The starting design is a nanobody that sits against a mostly helical patch of the ubiquinone biosynthesis accessory factor UbiT from Corallincola, using all three CDR loops and part of its framework.

Target sequence: MLPLKLRDWIVSHGPGLVRRPLSVTPFAVYRPLLAKVLDQLLAEPLAEGELDFLEGRWLKIDISDLGMEFCLSVSNEQLKLSSNIPDSDVIFSAQLNDLVLISARREDPDTLFFQRKLKIEGDTELGLEVKNLLAQLDMELLPGWLQKSSETAADWVESANRRQLIESDPA

Starting nanobody: EVQLVESGGGQVETGGSLRLSCQASGSISSILMMAWFRQRPGKEREFVATIESKGGPTTYGSSVKGRFTISRDNAKSTVYLQMNSLKPEDTAVYYCYALTKSGESWGQGTQVTVSS

A model of the two together, with the target as the first chain:
Amino acid sequence: MLPLKLRDWIVSHGPGLVRRPLSVTPFAVYRPLLAKVLDQLLAEPLAEGELDFLEGRWLKIDISDLGMEFCLSVSNEQLKLSSNIPDSDVIFSAQLNDLVLISARREDPDTLFFQRKLKIEGDTELGLEVKNLLAQLDMELLPGWLQKSSETAADWVESANRRQLIESDPA
Amino acid sequence: EVQLVESGGGQVETGGSLRLSCQASGSISSILMMAWFRQRPGKEREFVATIESKGGPTTYGSSVKGRFTISRDNAKSTVYLQMNSLKPEDTAVYYCYALTKSGESWGQGTQVTVSS
Repeated sequence: MLPLKLRDWIVSHGPGLVRRPLSVTPFAVYRPLLAKVLDQLLAEPLAEGELDFLEGRWLKIDISDLGMEFCLSVSNEQLKLSSNIPDSDVIFSAQLNDLVLISARREDPDTLFFQRKLKIEGDTELGLEVKNLLAQLDMELLPGWLQKSSETAADWVESANRRQLIESDPA
Repeated sequence: EVQLVESGGGQVETGGSLRLSCQASGSISSILMMAWFRQRPGKEREFVATIESKGGPTTYGSSVKGRFTISRDNAKSTVYLQMNSLKPEDTAVYYCYALTKSGESWGQGTQVTVSS
């Protein structure tokens, strides 16, 4: 009975609940996990030169509903991760639920970009390279439990979005 | 600076087809991607389809996937939207869009009306 209402509530309010404890957590605490996930996800693109567009350039990632920002670059074929780079070349902004849909291949980054749910500020050409990389990432490189959790979260988000769309346009 | 001119709009019966064209002019080498949007009566402008300037993959809005096809002719600097199996809910003003290195450009729009 309540599973659907609880799911919809978690989709709507979960990021806000995570935002508060995350806002008091120093970057240094979550940096090792973030770096490990990014290394696993980006190792193949990095080795194939698909991240060469980031050499000497800084990309800021802003997960806006979590209040989480971090900066990414490439130097000497290695990922560089920082909490703050004041003059990042491009800022890529999204909300957590939209990133979940992309990671589970339930939504295209182009669709979210044109819906203004993915936002690119700064060097637009660089930002489009980031968007295209995001569309091509191989999520099978992540641990199986994370893949399954992401797929479950995407099911919940997709279902909640579908119900909201039907309710806003019943005819 | 890029100018976009749409054409091919008109009235068609449910189940019919139309082909929209958008010709780009001006600083066309700065174009990174082109797209079609539409604004249905009383609704916000919504994404329909997109194609990058290098050709590559196309993306479609969920309501038109499988019925609409975006393509382009680089020699004519023109992007097309082939609309098949049209429904009354496809009635809208269709806008051409270009994302360039310096910003966004929009066409003036072309009306598509699908009658019952």

Every structure and outcome here is a computed prediction, and no binding has been measured. Residues are numbered sequentially along each chain, not by an antibody scheme.

Binder residues M33, A35, F37, F47, T50 and Y97 gather around the target's F114. The binder's L32 and L99 rest on target T124 and L128, while its E104 forms a salt bridge with target R116. In CDR2, binder E52 pairs with target K131 and hydrogen-bonds to N132, but also lies near the like charge of D110. Each step makes substitutions in the parent sequence, meaning the best nanobody so far.

Step 1. Neither G55 nor P57 in CDR2 keeps a steady contact with the target. What happens with G55R and P57S?

Prediction: The variant is expected to be a stronger binder and becomes the parent sequence. R55 forms a salt bridge with target E129 and lies against N132, while S57 makes no lasting contact. Binder K54 also pairs with E129, and E52 loses its bridge to target K131. Positive charge near E129 probably helps, though replacing glycine and proline may also reshape the loop.

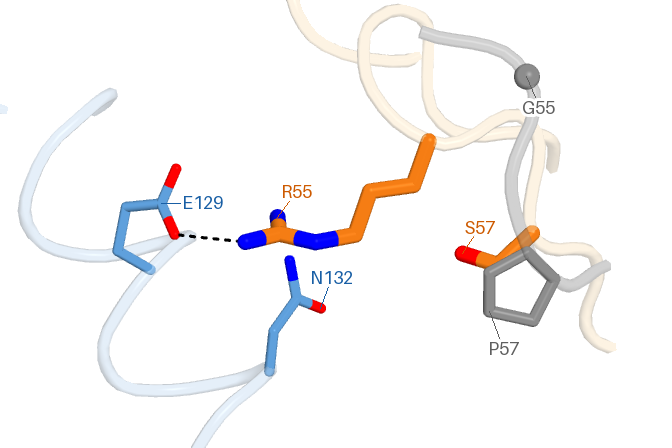
G55R and P57S near target E129 and N132, with old side chains gray, new ones orange and target residues blue. Each close-up shows one of several predicted models, with close polar atoms joined by dashes; a bond that most other predictions lack is treated as absent in the text.

Step 2. The binder's R55 pairs with target E129, its Y97 touches F114, and its L99 lies against F113, T124 and L128. How do R55Q, Y97F and L99V fare?

Prediction: A far weaker binder is expected, with no reliable placement on the target. Losing the charge at 55 or shortening the side chain at 99 could be responsible, but the three substitutions cannot be separated.

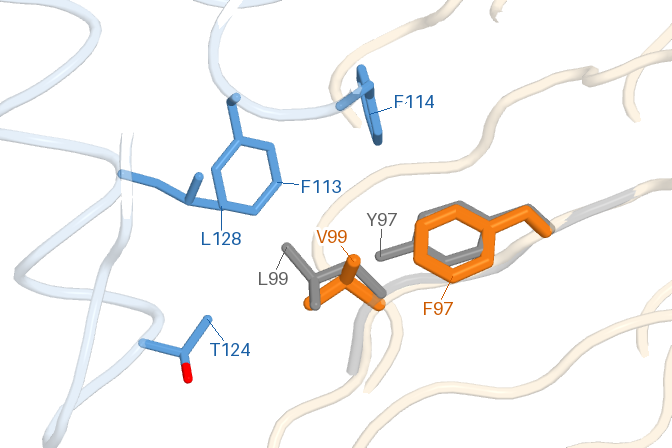
L99V and Y97F laid onto the parent's pose, with target F113, F114, T124 and L128.

Step 3. What if L99S replaces the leucine covering target F113, T124 and L128, while E104D alters the partner of target R116?

Prediction: This pair is expected to bind far more weakly, and its position is uncertain. Serine offers little to a nonpolar surface, and aspartate keeps the negative charge but may be too short to reach R116.

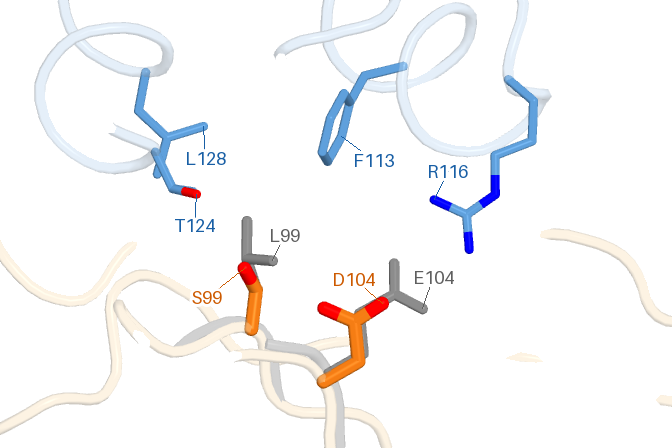
L99S and E104D laid onto the parent's pose, with target F113, R116, T124 and L128.

Step 4. Binder L32 rests on target T124, E125 and L128, and binder E52 hydrogen-bonds to N132. What follows from L32E and E52Y?

Prediction: The expected result is a much weaker binder with no clear docking position. Glutamate at 32 may be repelled by target E125, and tyrosine may be too bulky at 52.

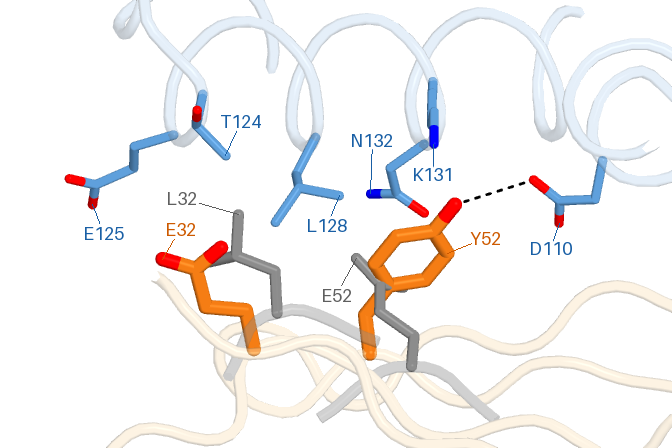
L32E and E52Y among target D110, T124, E125, L128, K131 and N132.

Step 5. L32I changes that same leucine to its isomer, and T59A replaces a threonine that touches target D108 and hydrogen-bonds to D110. Which way does binding move?

Prediction: It is expected to be far weaker, and no convincing complex emerges. Alanine cannot supply threonine's side-chain hydrogen bond, while isoleucine branches nearer the backbone and may fit the target helix poorly.

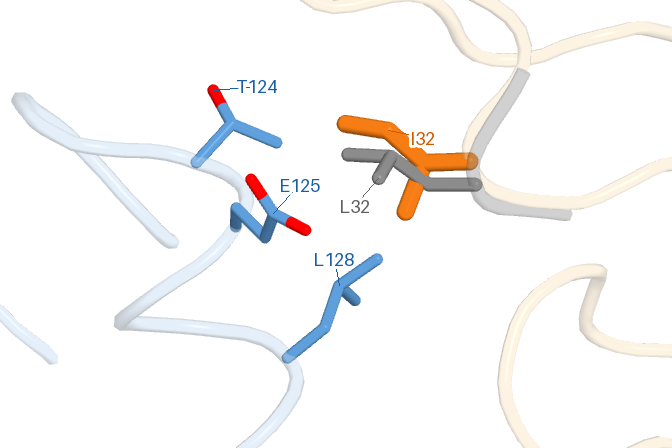
L32I beside target T124, E125 and L128.

Step 6. Binder A35 and Y97 both touch target F114, while binder L32 meets T124, E125 and L128. What do L32Y, A35D and Y97L do together?

Prediction: They are expected to make a far weaker binder, whose placement is unresolved. Aspartate is a plausible culprit, since burying a charge against a phenylalanine ring is costly.

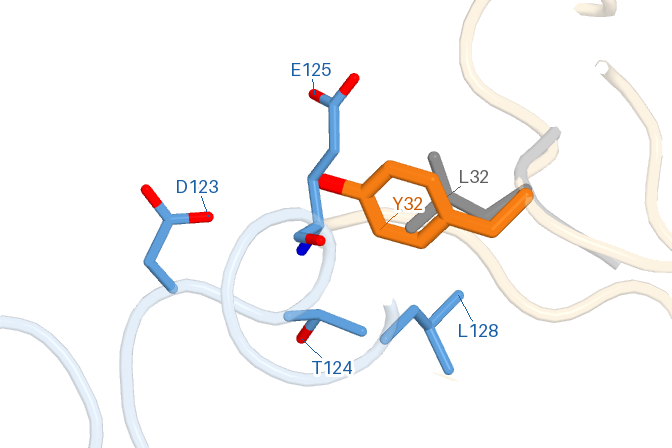
L32Y laid onto the parent's pose, with target D123, T124, E125 and L128.

Step 7. Suppose L32M replaces the leucine on target T124, E125 and L128, and T59L replaces the threonine beside target D108 and D110. What is the effect?

Prediction: Much weaker binding is expected, without a trustworthy pose. As in step 5, position 59 loses its hydroxyl, which suggests that the bond to D110 matters. Both steps also change L32, however.

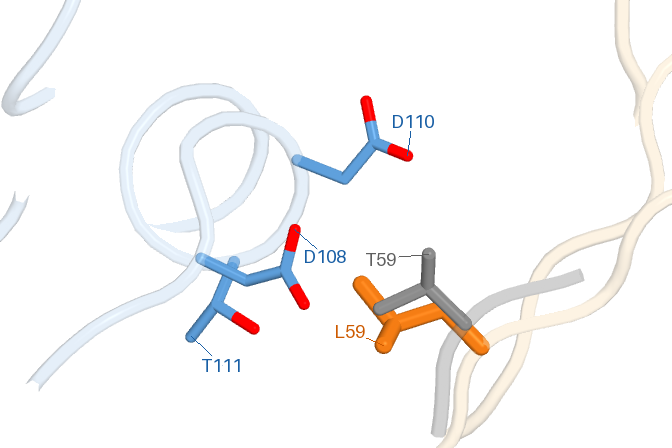
T59L beside target D108, D110 and T111.

Step 8. The binder's E52 hydrogen-bonds to target N132, and its E104 pairs with R116. How does the design respond to E52N and E104Y?

Prediction: It is expected to be a far weaker binder and cannot be placed with confidence. Asparagine can still form hydrogen bonds, so losing the charge opposite R116 may be the larger problem.

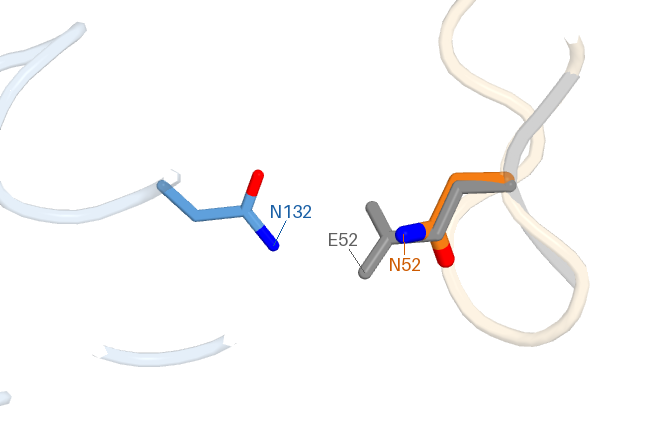
E52N laid onto the parent's pose, with target N132.

Step 9. Binder M34 has no steady target contact, while Y97 lies against target F114. What comes of M34V and Y97M?

Prediction: A stronger binder is expected, and both substitutions join the parent sequence. M97 still touches F114, and V34 stays out of steady contact. The contacts do not explain the gain, though flexible methionine may fit the ring better, or valine may steady CDR1.

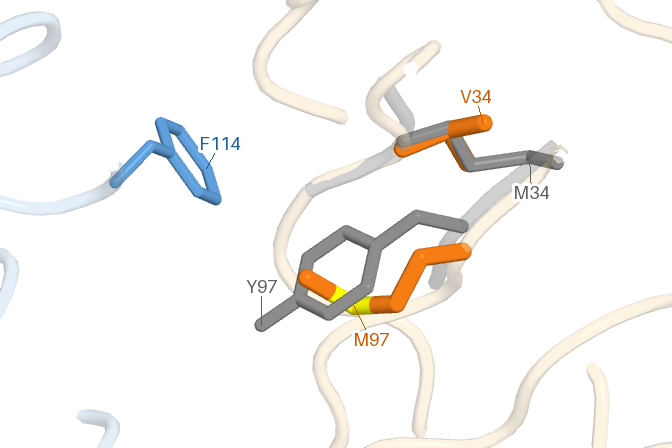
Y97M and M34V with target F114.

Step 10. Binder T50 touches target D110 and F114, and binder L99 covers F113, T124 and L128. Where do T50I and L99M lead?

Prediction: The variant is expected to be a much weaker binder, with no dependable pose. Both new side chains are nonpolar, so shape, or threonine's hydroxyl, may matter more here than hydrophobicity alone.

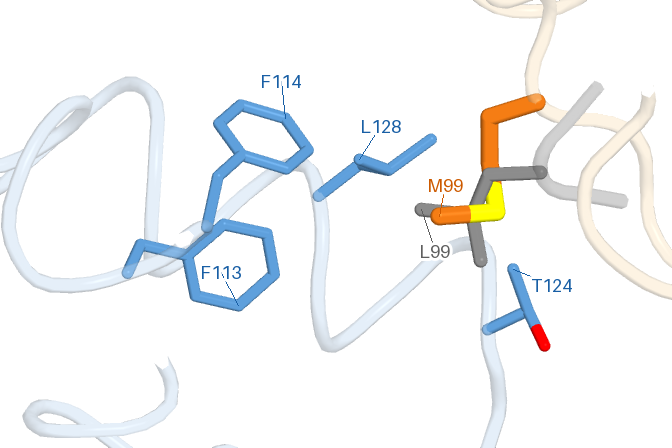
L99M beside target F113, F114, T124 and L128.

Step 11. The binder's K54 pairs with target E129, and its M97 touches F114. What about K54L and M97R?

Prediction: Binding is expected to be far weaker, and the arrangement of the complex is uncertain. Arginine probably suits the nonpolar surroundings of F114 poorly, and leucine at 54 cannot form a salt bridge.

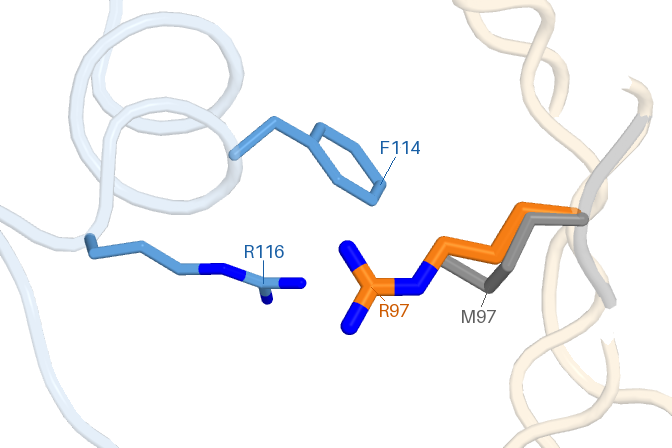
M97R laid onto the parent's pose, with target F114 and R116.

Step 12. Binder E52 hydrogen-bonds to target N132, while I28 and S57 make no steady target contact. How do I28V, E52L and S57N turn out?

Prediction: This design is expected to be a stronger binder and becomes the parent sequence. L52 nestles against target L128, E129 and N132, N57 hydrogen-bonds to E129, and V28 makes no lasting contact. The pose shifts: binder T58 gains a backbone hydrogen bond to target Q136, T59 reaches N132, and F47 trades T111 for D110. Binder L32 and A35 ease away from target L128 and F114, respectively. Replacing a charge with nonpolar packing at 52 plausibly helps, but so may the new hydrogen bonds.

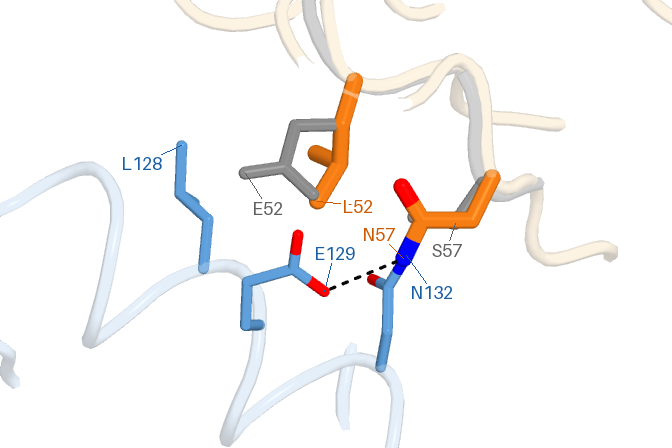
E52L and S57N with target L128, E129 and N132, the old binder laid onto the new pose.

Step 13. Binder T50 now touches target F114, and R55 still pairs with target E129. What do T50F and R55A bring?

Prediction: They are expected to give a far weaker binder with no settled placement. Phenylalanine may crowd the space around F114, and alanine gives up the salt bridge.

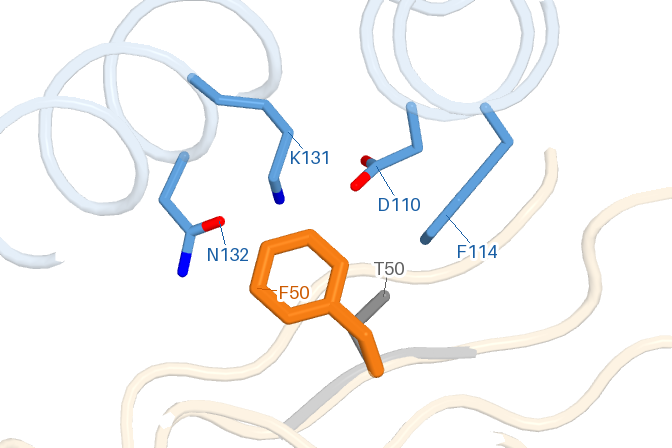
T50F laid onto the parent's pose, with target D110, F114, K131 and N132.

Step 14. The binder's L52 touches target L128, E129 and N132, its N57 hydrogen-bonds to E129, and its E104 pairs with R116. What happens with L52F, N57F and E104Y?

Prediction: A much weaker binder is expected, and no pose is reliable. The rings may be too large for CDR2's place on the helix, and, as in step 8, R116 is left without its acidic partner.

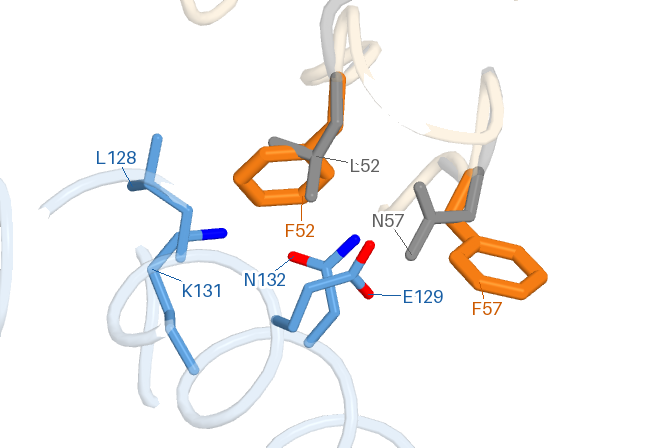
L52F and N57F laid onto the parent's pose, with target L128, E129, K131 and N132.

Step 15. Binder K54 now only grazes target E125, while R55 bridges to target E129. How do K54F and R55L affect the design?

Prediction: It is expected to bind far more weakly. F54 brushes E125 and E129, and L55 rests against E129 with no salt bridge. This acidic stretch seems to need opposite charge as well as contact.

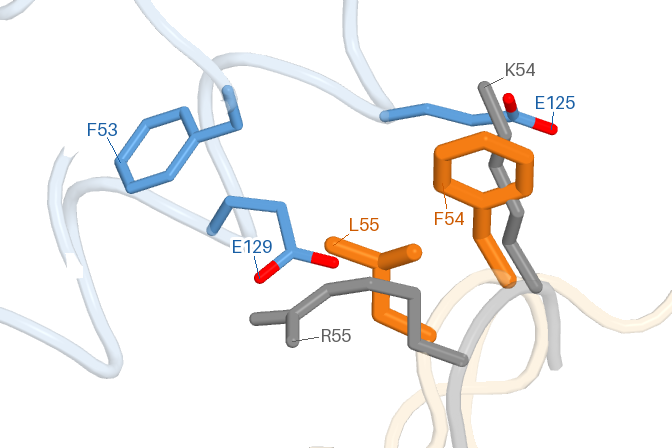
R55L and K54F near target F53, E125 and E129.

Step 16. Binder L32 rests on target T124 and E125, and A35 only just reaches target F114. What results from L32Y and A35P?

Prediction: The variant is expected to be a far weaker binder. Y32 touches target T124, E125 and L128, and P35 meets F114. Binder K54 gains a salt bridge to E125 and R55 leans on E129, but T50 loses its contact with F114. These contacts do not readily explain so large a drop; proline may strain the binder's backbone.

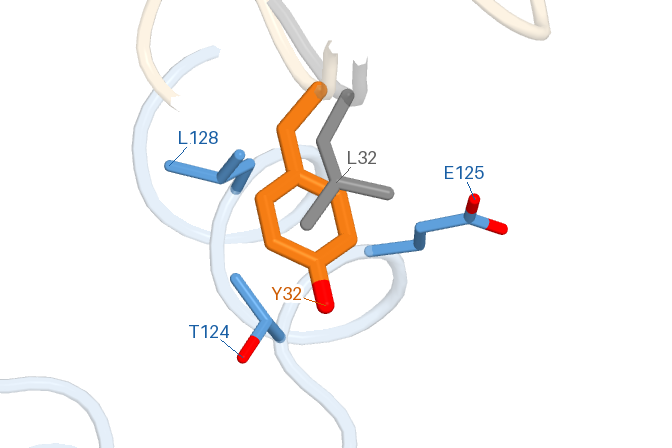
L32Y beside target T124, E125 and L128.

The best design comes from step 12 and is expected to be a far stronger binder than the start, with a confidently predicted interface. It carries I28V, M34V, E52L, G55R, P57N (by way of serine) and Y97M.

Final nanobody: EVQLVESGGGQVETGGSLRLSCQASGSVSSILMVAWFRQRPGKEREFVATILSKRGNTTYGSSVKGRFTISRDNAKSTVYLQMNSLKPEDTAVYYCMALTKSGESWGQGTQVTVSS

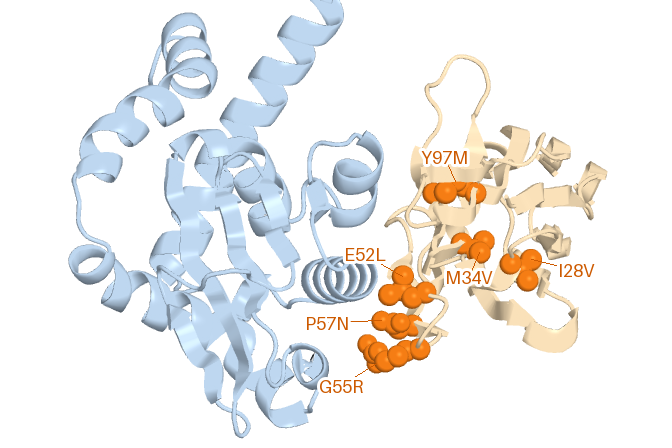
The whole final complex, with the target pale blue, the binder pale orange and side chains that differ from the start as orange spheres.

The predictions favor a largely nonpolar cradle for target F114, built from binder M33, F37, F47, a small T50 and M97. Beside it they favor leucines: binder L32 on target T124 and E125, L52 on L128, E129 and N132, and L99 on F113 and L128.

Around that core, they favor matched polar partners. Binder R55 and N57 offer target E129 a positive charge and a hydrogen bond, T59 hydrogen-bonds to target D110, T58 makes a backbone hydrogen bond with target Q136, and E104 pairs with target R116.

Because substitutions always come in groups, each single-position lesson is an inference. With that caution, the predictions argue against charges beside F114, aromatic rings at binder positions 50 and 52, replacing L32, T59 or L99, and removing the charged partners of target E129 and R116.